# Tuning a minibinder against a phage head decoration protein

The target is a head decoration protein from Caudoviricetes, the tailed phages. The site is a patch of strands and adjoining loops that mixes hydrophobic and charged side chains, and a helical, 91-residue minibinder is modelled against it.

Target sequence: MATSYRQPVVLNTLSAAMGGNMSYESVRVTVTATMQDGSMLLASGAEAAVADAANVTGIIDFPQFEVGDYAAGDIILVPVVRRDAVVNSGALHFSDAAYGTETLTALAAAGVRLQAVTTSFTRN

Starting binder: SPFDPLRFFQMFREILRKLESSNLSKEEIKEILKEAKKLVEKDIDLIKKSDDLSKREKELAIKQRKKFFRYIRKNAERELKELEEEEEENQ

Predicted complex (target, then binder):
């Protein structure tokens, strides 16, 4: 049975021994209205805006995350990619825009690489 | 600490991947659902026993795990129904 297309956040991890666990950390985040799967985070756990691009240190990779399930201000534990992974640039989000062409200096230094994997949908 | 949210999320991703595979048999779908139930029940027990989570954090985590299971169950039951309908049409 086929399902609908998905935009995966993580395409690959560099550590096979732990099933990619070395690339992830469990991070407490405070839920905001803009938070979603693929949201980029500062070291504090706050969402990064476009202006924060060089200081992004993590990416939420939380399948089935729906912000509407939480009250604003709720603190939840989410899986966050921190290092040594290939991520889908088309699935990434700042608090104020989707990822475009920004240089993610801190993530690159941690061994996180971007790759564009998008599926175009044509409206009819 | 035996509670490991990263292990739960990785195992849950694997369950989703299996369920989204093409050409699953009815037996395979039922086994995926059984595996998901075991995973969720085990993780809820570990959440309740955790010393690292506040009362509110436990409540949210348990609610989230139950929602994950309902999502898997809903999709598994839909796929089983579709397979049963196909068998009836081909009789």

The binder's first helix lies against target Y24, D61 and P79, its third runs past R28, E66, D69 and D74, and both touch F62. All structures and binding effects here are computed estimates that only experiments could confirm.

Each round makes one or more swaps in the current lead, the best binder so far. The swaps are kept only if the variant comes out ahead.

## 1. K67M

K67, on the binder's third helix, forms salt bridges with target E66 and D69. Does K67M weaken the predicted hold on the target?

Yes, greatly. Methionine still rests against D69, but both bridges vanish and the binder shifts. This acidic spot probably needs a positive charge as well as a long side chain.

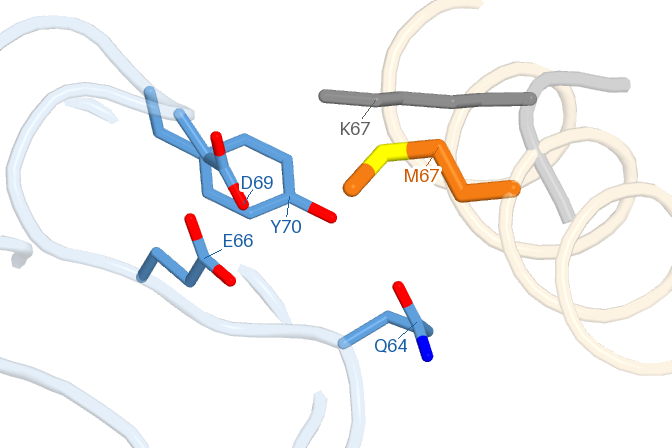
K67M near target E66 and D69, with the old side chain in gray, the new one in orange and target residues in blue. Throughout, dashed lines are the polar contacts of just the one model drawn; the discussion ignores those that don't recur across predictions.

## 2. F9R and F68S

Binder F9, on the first helix, packs against target F62 and P79, while binder F68 meets target F62 and Q64. Are F9R and F68S expected to make it bind better?

No, far worse, and no reliable complex emerges. Both swaps put polar groups against a hydrophobic surface, so either could be responsible.

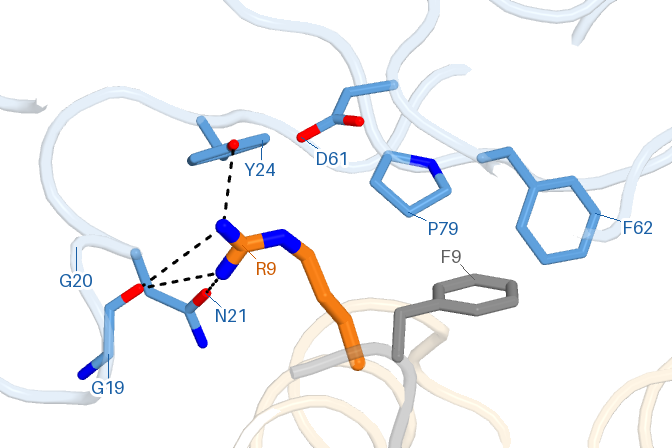
F9R with target Y24, D61, F62 and P79.

## 3. F3L, R13L, E20K and D52E

Binder R13 lies against target Y24 and P63 and holds D61 through a salt bridge and a backbone hydrogen bond. The backbone of binder D52 bonds to target R28, while F3 and E20 only graze the target. Is predicted binding better after F3L, R13L, E20K and D52E, or not?

It is much worse, and the binder's placement becomes uncertain. Leucine cannot make arginine's bonds to D61, a plausible cause, though the four swaps cannot be separated.

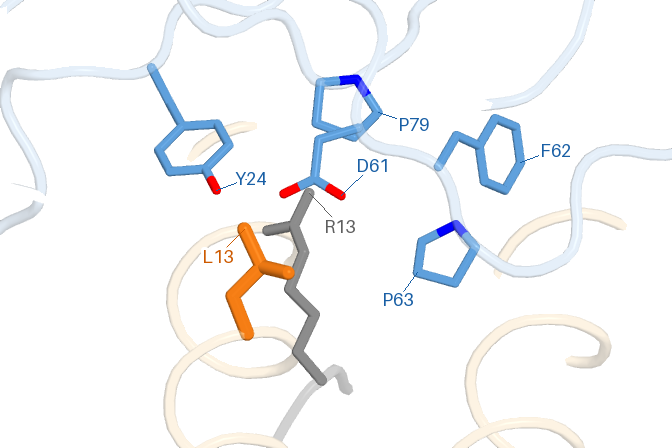
R13L with target Y24, D61 and P63.

## 4. E57D and E79D

On the third helix, binder E57 forms a salt bridge with target R28, and E79 brushes target M1. True or false: E57D with E79D boosts the computed affinity.

False; it goes down. The binder shifts, and D57 finds no stable partner, although D79 pairs with target R123. Aspartate keeps the charge but is one carbon shorter, perhaps too short to reach R28.

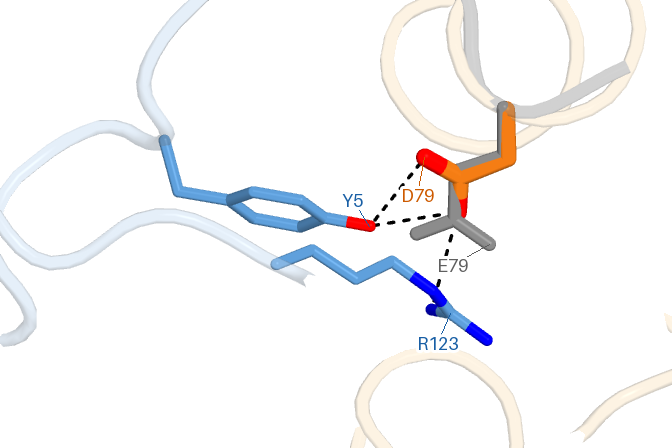
E79D near target Y5 and R123, with the old binder laid onto the new pose.

## 5. E57A

The current lead still has E57 paired with target R28. Which way does modelled binding move with E57A alone?

Sharply downward, leaving no dependable binding position. Alanine suits a helix well, so the likelier problem is the missing carboxylate opposite R28.

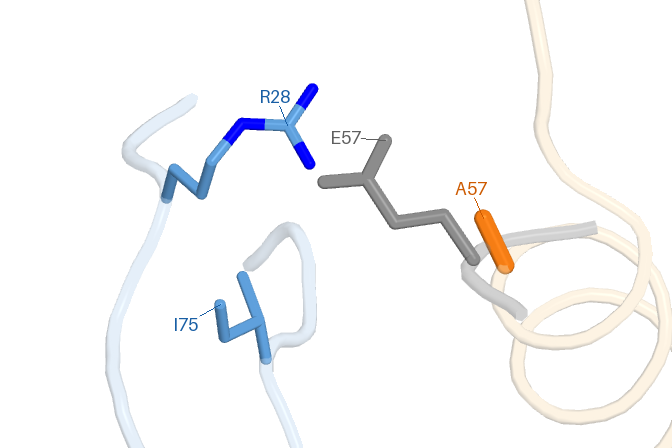
E57A with target R28 and I75.

## 6. Q10M

Binder Q10, on the first helix, only skims target G19, N21 and Y24. With Q10M, is predicted binding tightened or loosened?

Tightened, by the look of it, and this variant becomes the current lead. M10 packs against Y24, whose ring probably suits a flexible, nonpolar neighbour. Binder F3 and F9 also settle onto target L77, and F9 onto V78, while L6 and R13 give up some packing.

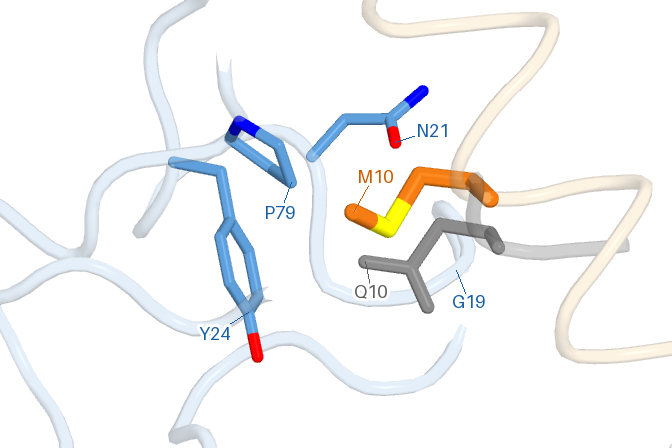
Q10M with target G19, N21 and Y24.

## 7. S22P, F68L, R78M and E79D

Binder F68 sits against target F62 and Q64. R78 grazes target M1, while S22, in a loop, and E79 have no lasting contact. Do S22P, F68L, R78M and E79D reduce the modelled hold?

No, it becomes firmer, and all four join the current lead. L68 keeps both of phenylalanine's partners, so a ring seems unnecessary there. The other new residues make no steady contact, and the contacts do not explain the gain.

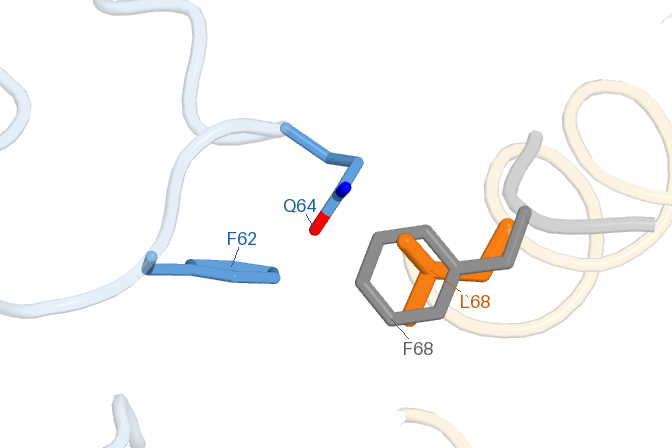
F68L with target F62 and Q64.

## 8. L68S

Binder L68 now covers target F62 and Q64. Does L68S improve predicted binding?

No, it binds far worse. Serine loses F62 and hardly reaches Q64, and binder R13 loses a hydrogen bond to target Y24. This single swap suggests that position 68 needs nonpolar bulk.

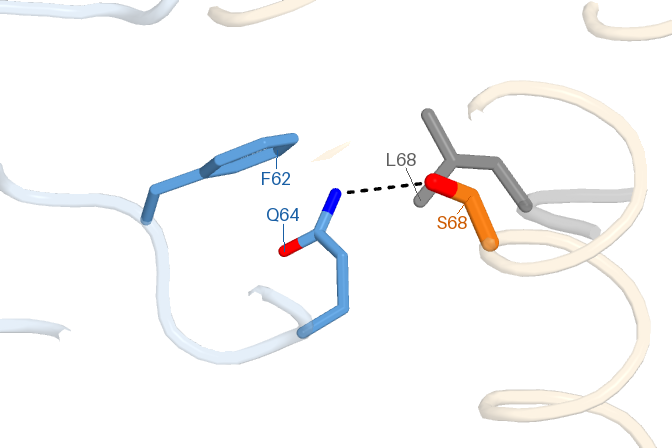
L68S with target F62 and Q64.

## 9. E57V and L68Q

Binder E57 pairs with target R28, and L68 packs against target F62 and Q64. Is binding expected to be better after E57V and L68Q, or not?

Much worse, with no convincing complex. Valine cannot form the salt bridge, and glutamine brings a polar amide to F62. Each position has already proved sensitive by itself, so both swaps may contribute.

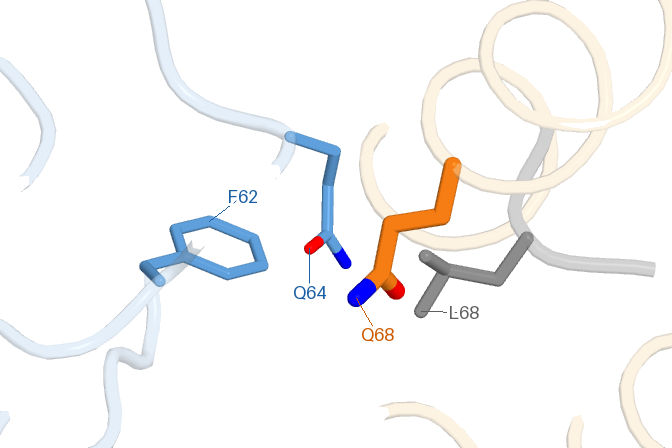
L68Q with target F62 and Q64.

## 10. R13Y

In the current lead, R13 touches target Y24, D61 and P79. It hydrogen bonds to Y24 and the D61 backbone and forms a salt bridge with D61. True or false: R13Y raises the predicted affinity.

False; it falls. Tyrosine packs against Y24, D61 and P63 and keeps the backbone bond, but the salt bridge and the bond to Y24 disappear. The binder also shifts, losing packing on target S26 and L77. A ring apparently replaces only part of what arginine does.

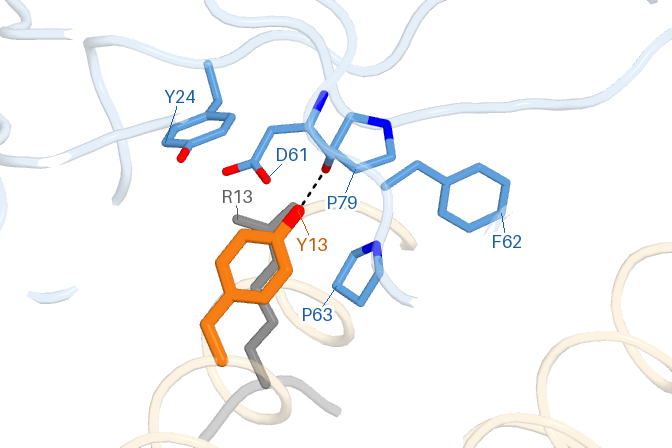
R13Y with target Y24, D61 and P63.

## 11. L53I and L60K

Binder L53, in a loop, lightly touches target R28 and L77. L60, on the third helix, nestles against target Y70, D74 and I76. In which direction do L53I and L60K move computed binding?

Steeply downward, and the binder has no clear place to sit. Despite the nearby D74, a charged lysine may fit poorly against Y70 and I76, although L53I could share the blame.

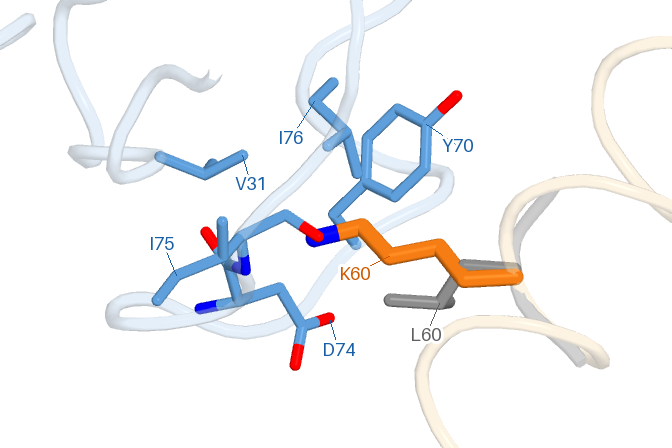
L60K with target Y70, D74 and I76, the variant laid onto the earlier design's pose.

## 12. F9L and Q64N

Binder F9 spans target F62, L77, V78 and P79. The binder's own Q64 packs against F62 and hydrogen bonds to target Y70. Do F9L and Q64N tighten or loosen the modelled binding?

They loosen it greatly, it seems. In a shifted complex, L9 keeps P79 but trades its other partners for Y24 and P63. N64 keeps F62 and loses the bond to Y70. Leucine may be too small for the hydrophobic patch, but neither swap is tested alone.

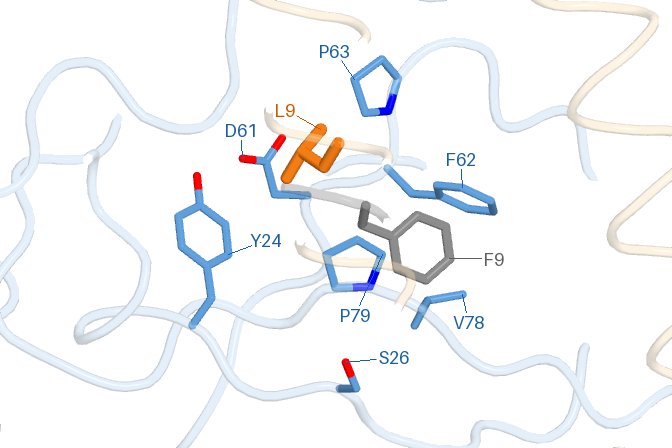
F9L with target Y24, F62, P63, V78 and P79.

## 13. K63N and Q64L

Binder K63 just brushes target D69, while binder Q64 leans on target F62 and bonds to Y70. Do K63N and Q64L weaken the expected hold?

No, it strengthens, and both enter the current lead. N63 makes no lasting contact, and L64 packs against F62 without the bond to Y70. That bond therefore looks dispensable, so its loss alone is unlikely to explain the previous round. Leucine may suit the F62 ring better, though K63N could also contribute.

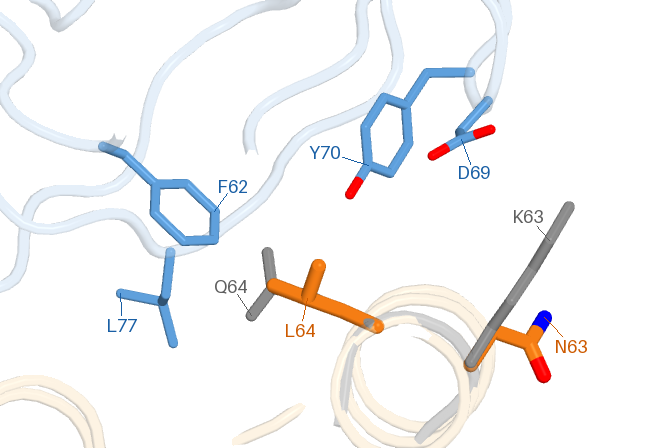
Q64L and K63N with target F62, D69 and Y70.

## 14. F9L, R13M, K67Y and Y71M

Binder F9 covers the target's patch around F62, R13 holds Y24 and D61, K67 pairs with E66 and D69, and Y71 rests on target Q64. Are F9L, R13M, K67Y and Y71M predicted to make it bind better?

No, far worse, and no trustworthy arrangement appears. Removing the positive charges opposite both acidic spots is a likely cause, but the two lost rings may matter too.

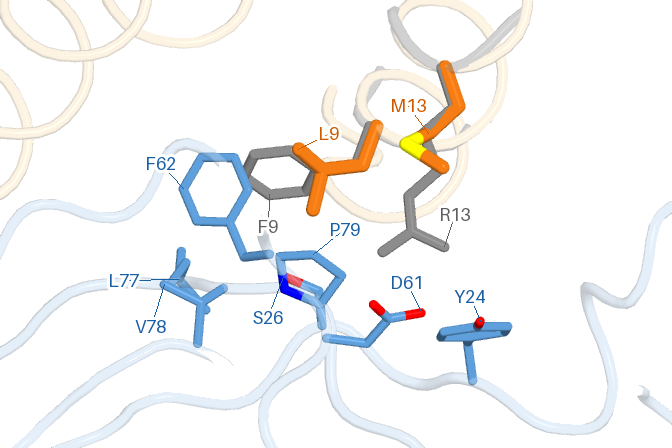
F9L and R13M with target Y24, D61, F62 and P79, the variant laid onto the earlier design's pose.

## 15. F3D, L6R, F9Y and F12L

Near the binder's N-terminus, F3 packs against target L77, L6 against Y24 and E25, F9 against F62 and L77 through P79, and F12 against target Q64. Is computed binding better after F3D, L6R, F9Y and F12L, or not?

It is much worse. R6 keeps Y24 and bonds to its backbone, and L12 keeps Q64. However, D3 scarcely reaches L77, Y9 leaves its patch for P63, and binder L68 loses F62. The added polar groups probably disrupt hydrophobic packing, though no single swap can be blamed.

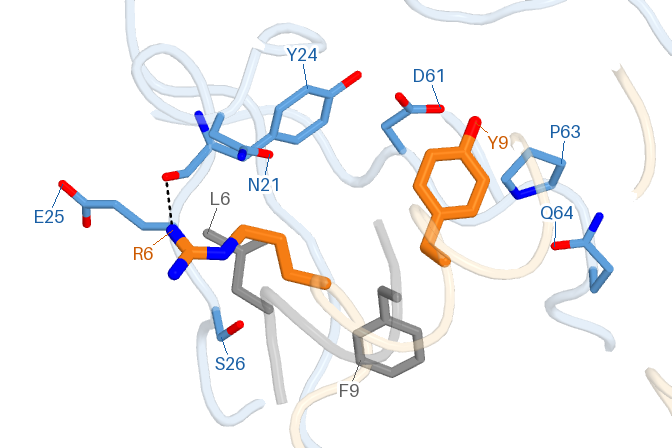
F9Y and L6R with target Y24, E25 and P63.

## 16. P5V, L6K, K67T and Y71W

Binder P5 touches target S26, L6 meets Y24 and E25, K67 bridges E66 and D69, and Y71 lies on target Q64. True or false: P5V, L6K, K67T and Y71W boost the modelled affinity.

False; it drops steeply, and the docking becomes unreliable. Threonine cannot supply K67's salt bridges, which fits round 1, but the other swaps' effects remain unknown.

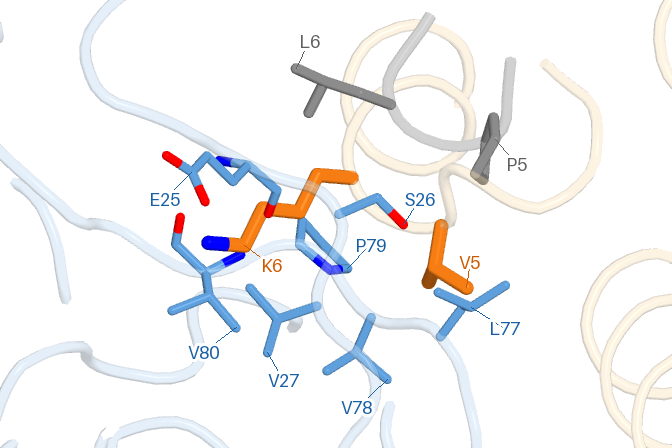
L6K and P5V with target E25, S26 and L77, the variant laid onto the earlier design's pose.

## 17. K67S and D79N

Binder K67 pairs with target E66 and D69, while D79 has no steady partner. Which way does predicted binding go with K67S and D79N?

Far downward. S67 only grazes target V67, and binder R13 and L68 lose their packing on target Y24 and F62, respectively. N79 stays clear of the target, making the lost salt bridges the likelier cause.

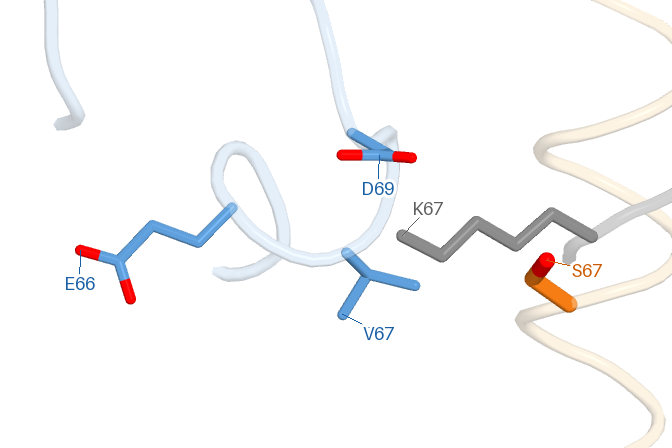
K67S with target E66, V67 and D69.

## What this target wants from a binder

The best design comes from round 13 and carries Q10M, S22P, K63N, Q64L, F68L, R78M and E79D. It is predicted to bind far better than the starting binder, with a confidently modelled interface.

Its sequence: SPFDPLRFFMMFREILRKLESPNLSKEEIKEILKEAKKLVEKDIDLIKKSDDLSKREKELAINLRKKLFRYIRKNAEMDLKELEEEEEENQ

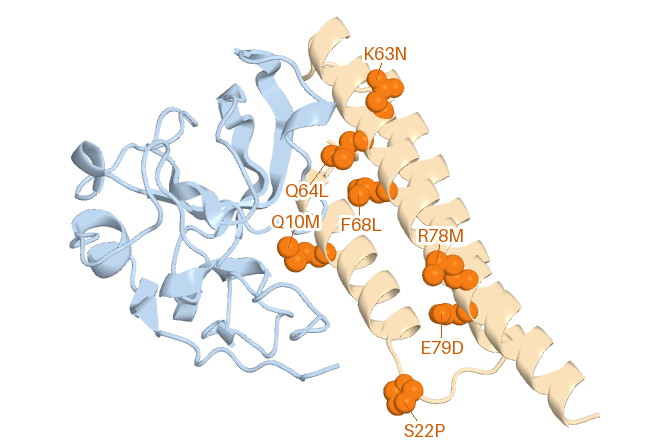
The final complex, with the target in pale blue, the binder in pale orange and side chains that differ from the start as orange spheres.

The predictions favor a hydrophobic centre around target F62, covered by binder F9, L64 and L68. Position 68 accepts phenylalanine or leucine, while serine there is very costly. Binder M10 adds useful packing on target Y24. F9 and L60, the latter against target Y70 and I76, look worth keeping, although they are only ever changed alongside other residues.

Around this centre, the predictions favor long, charged side chains: binder R13 for target D61, E57 for R28, and K67 for E66 and D69. Binder R56 also pairs with target D74 but is untested. The changes to avoid are neutralizing or shortening the three tested charged residues and putting small or polar side chains against the patch around F62.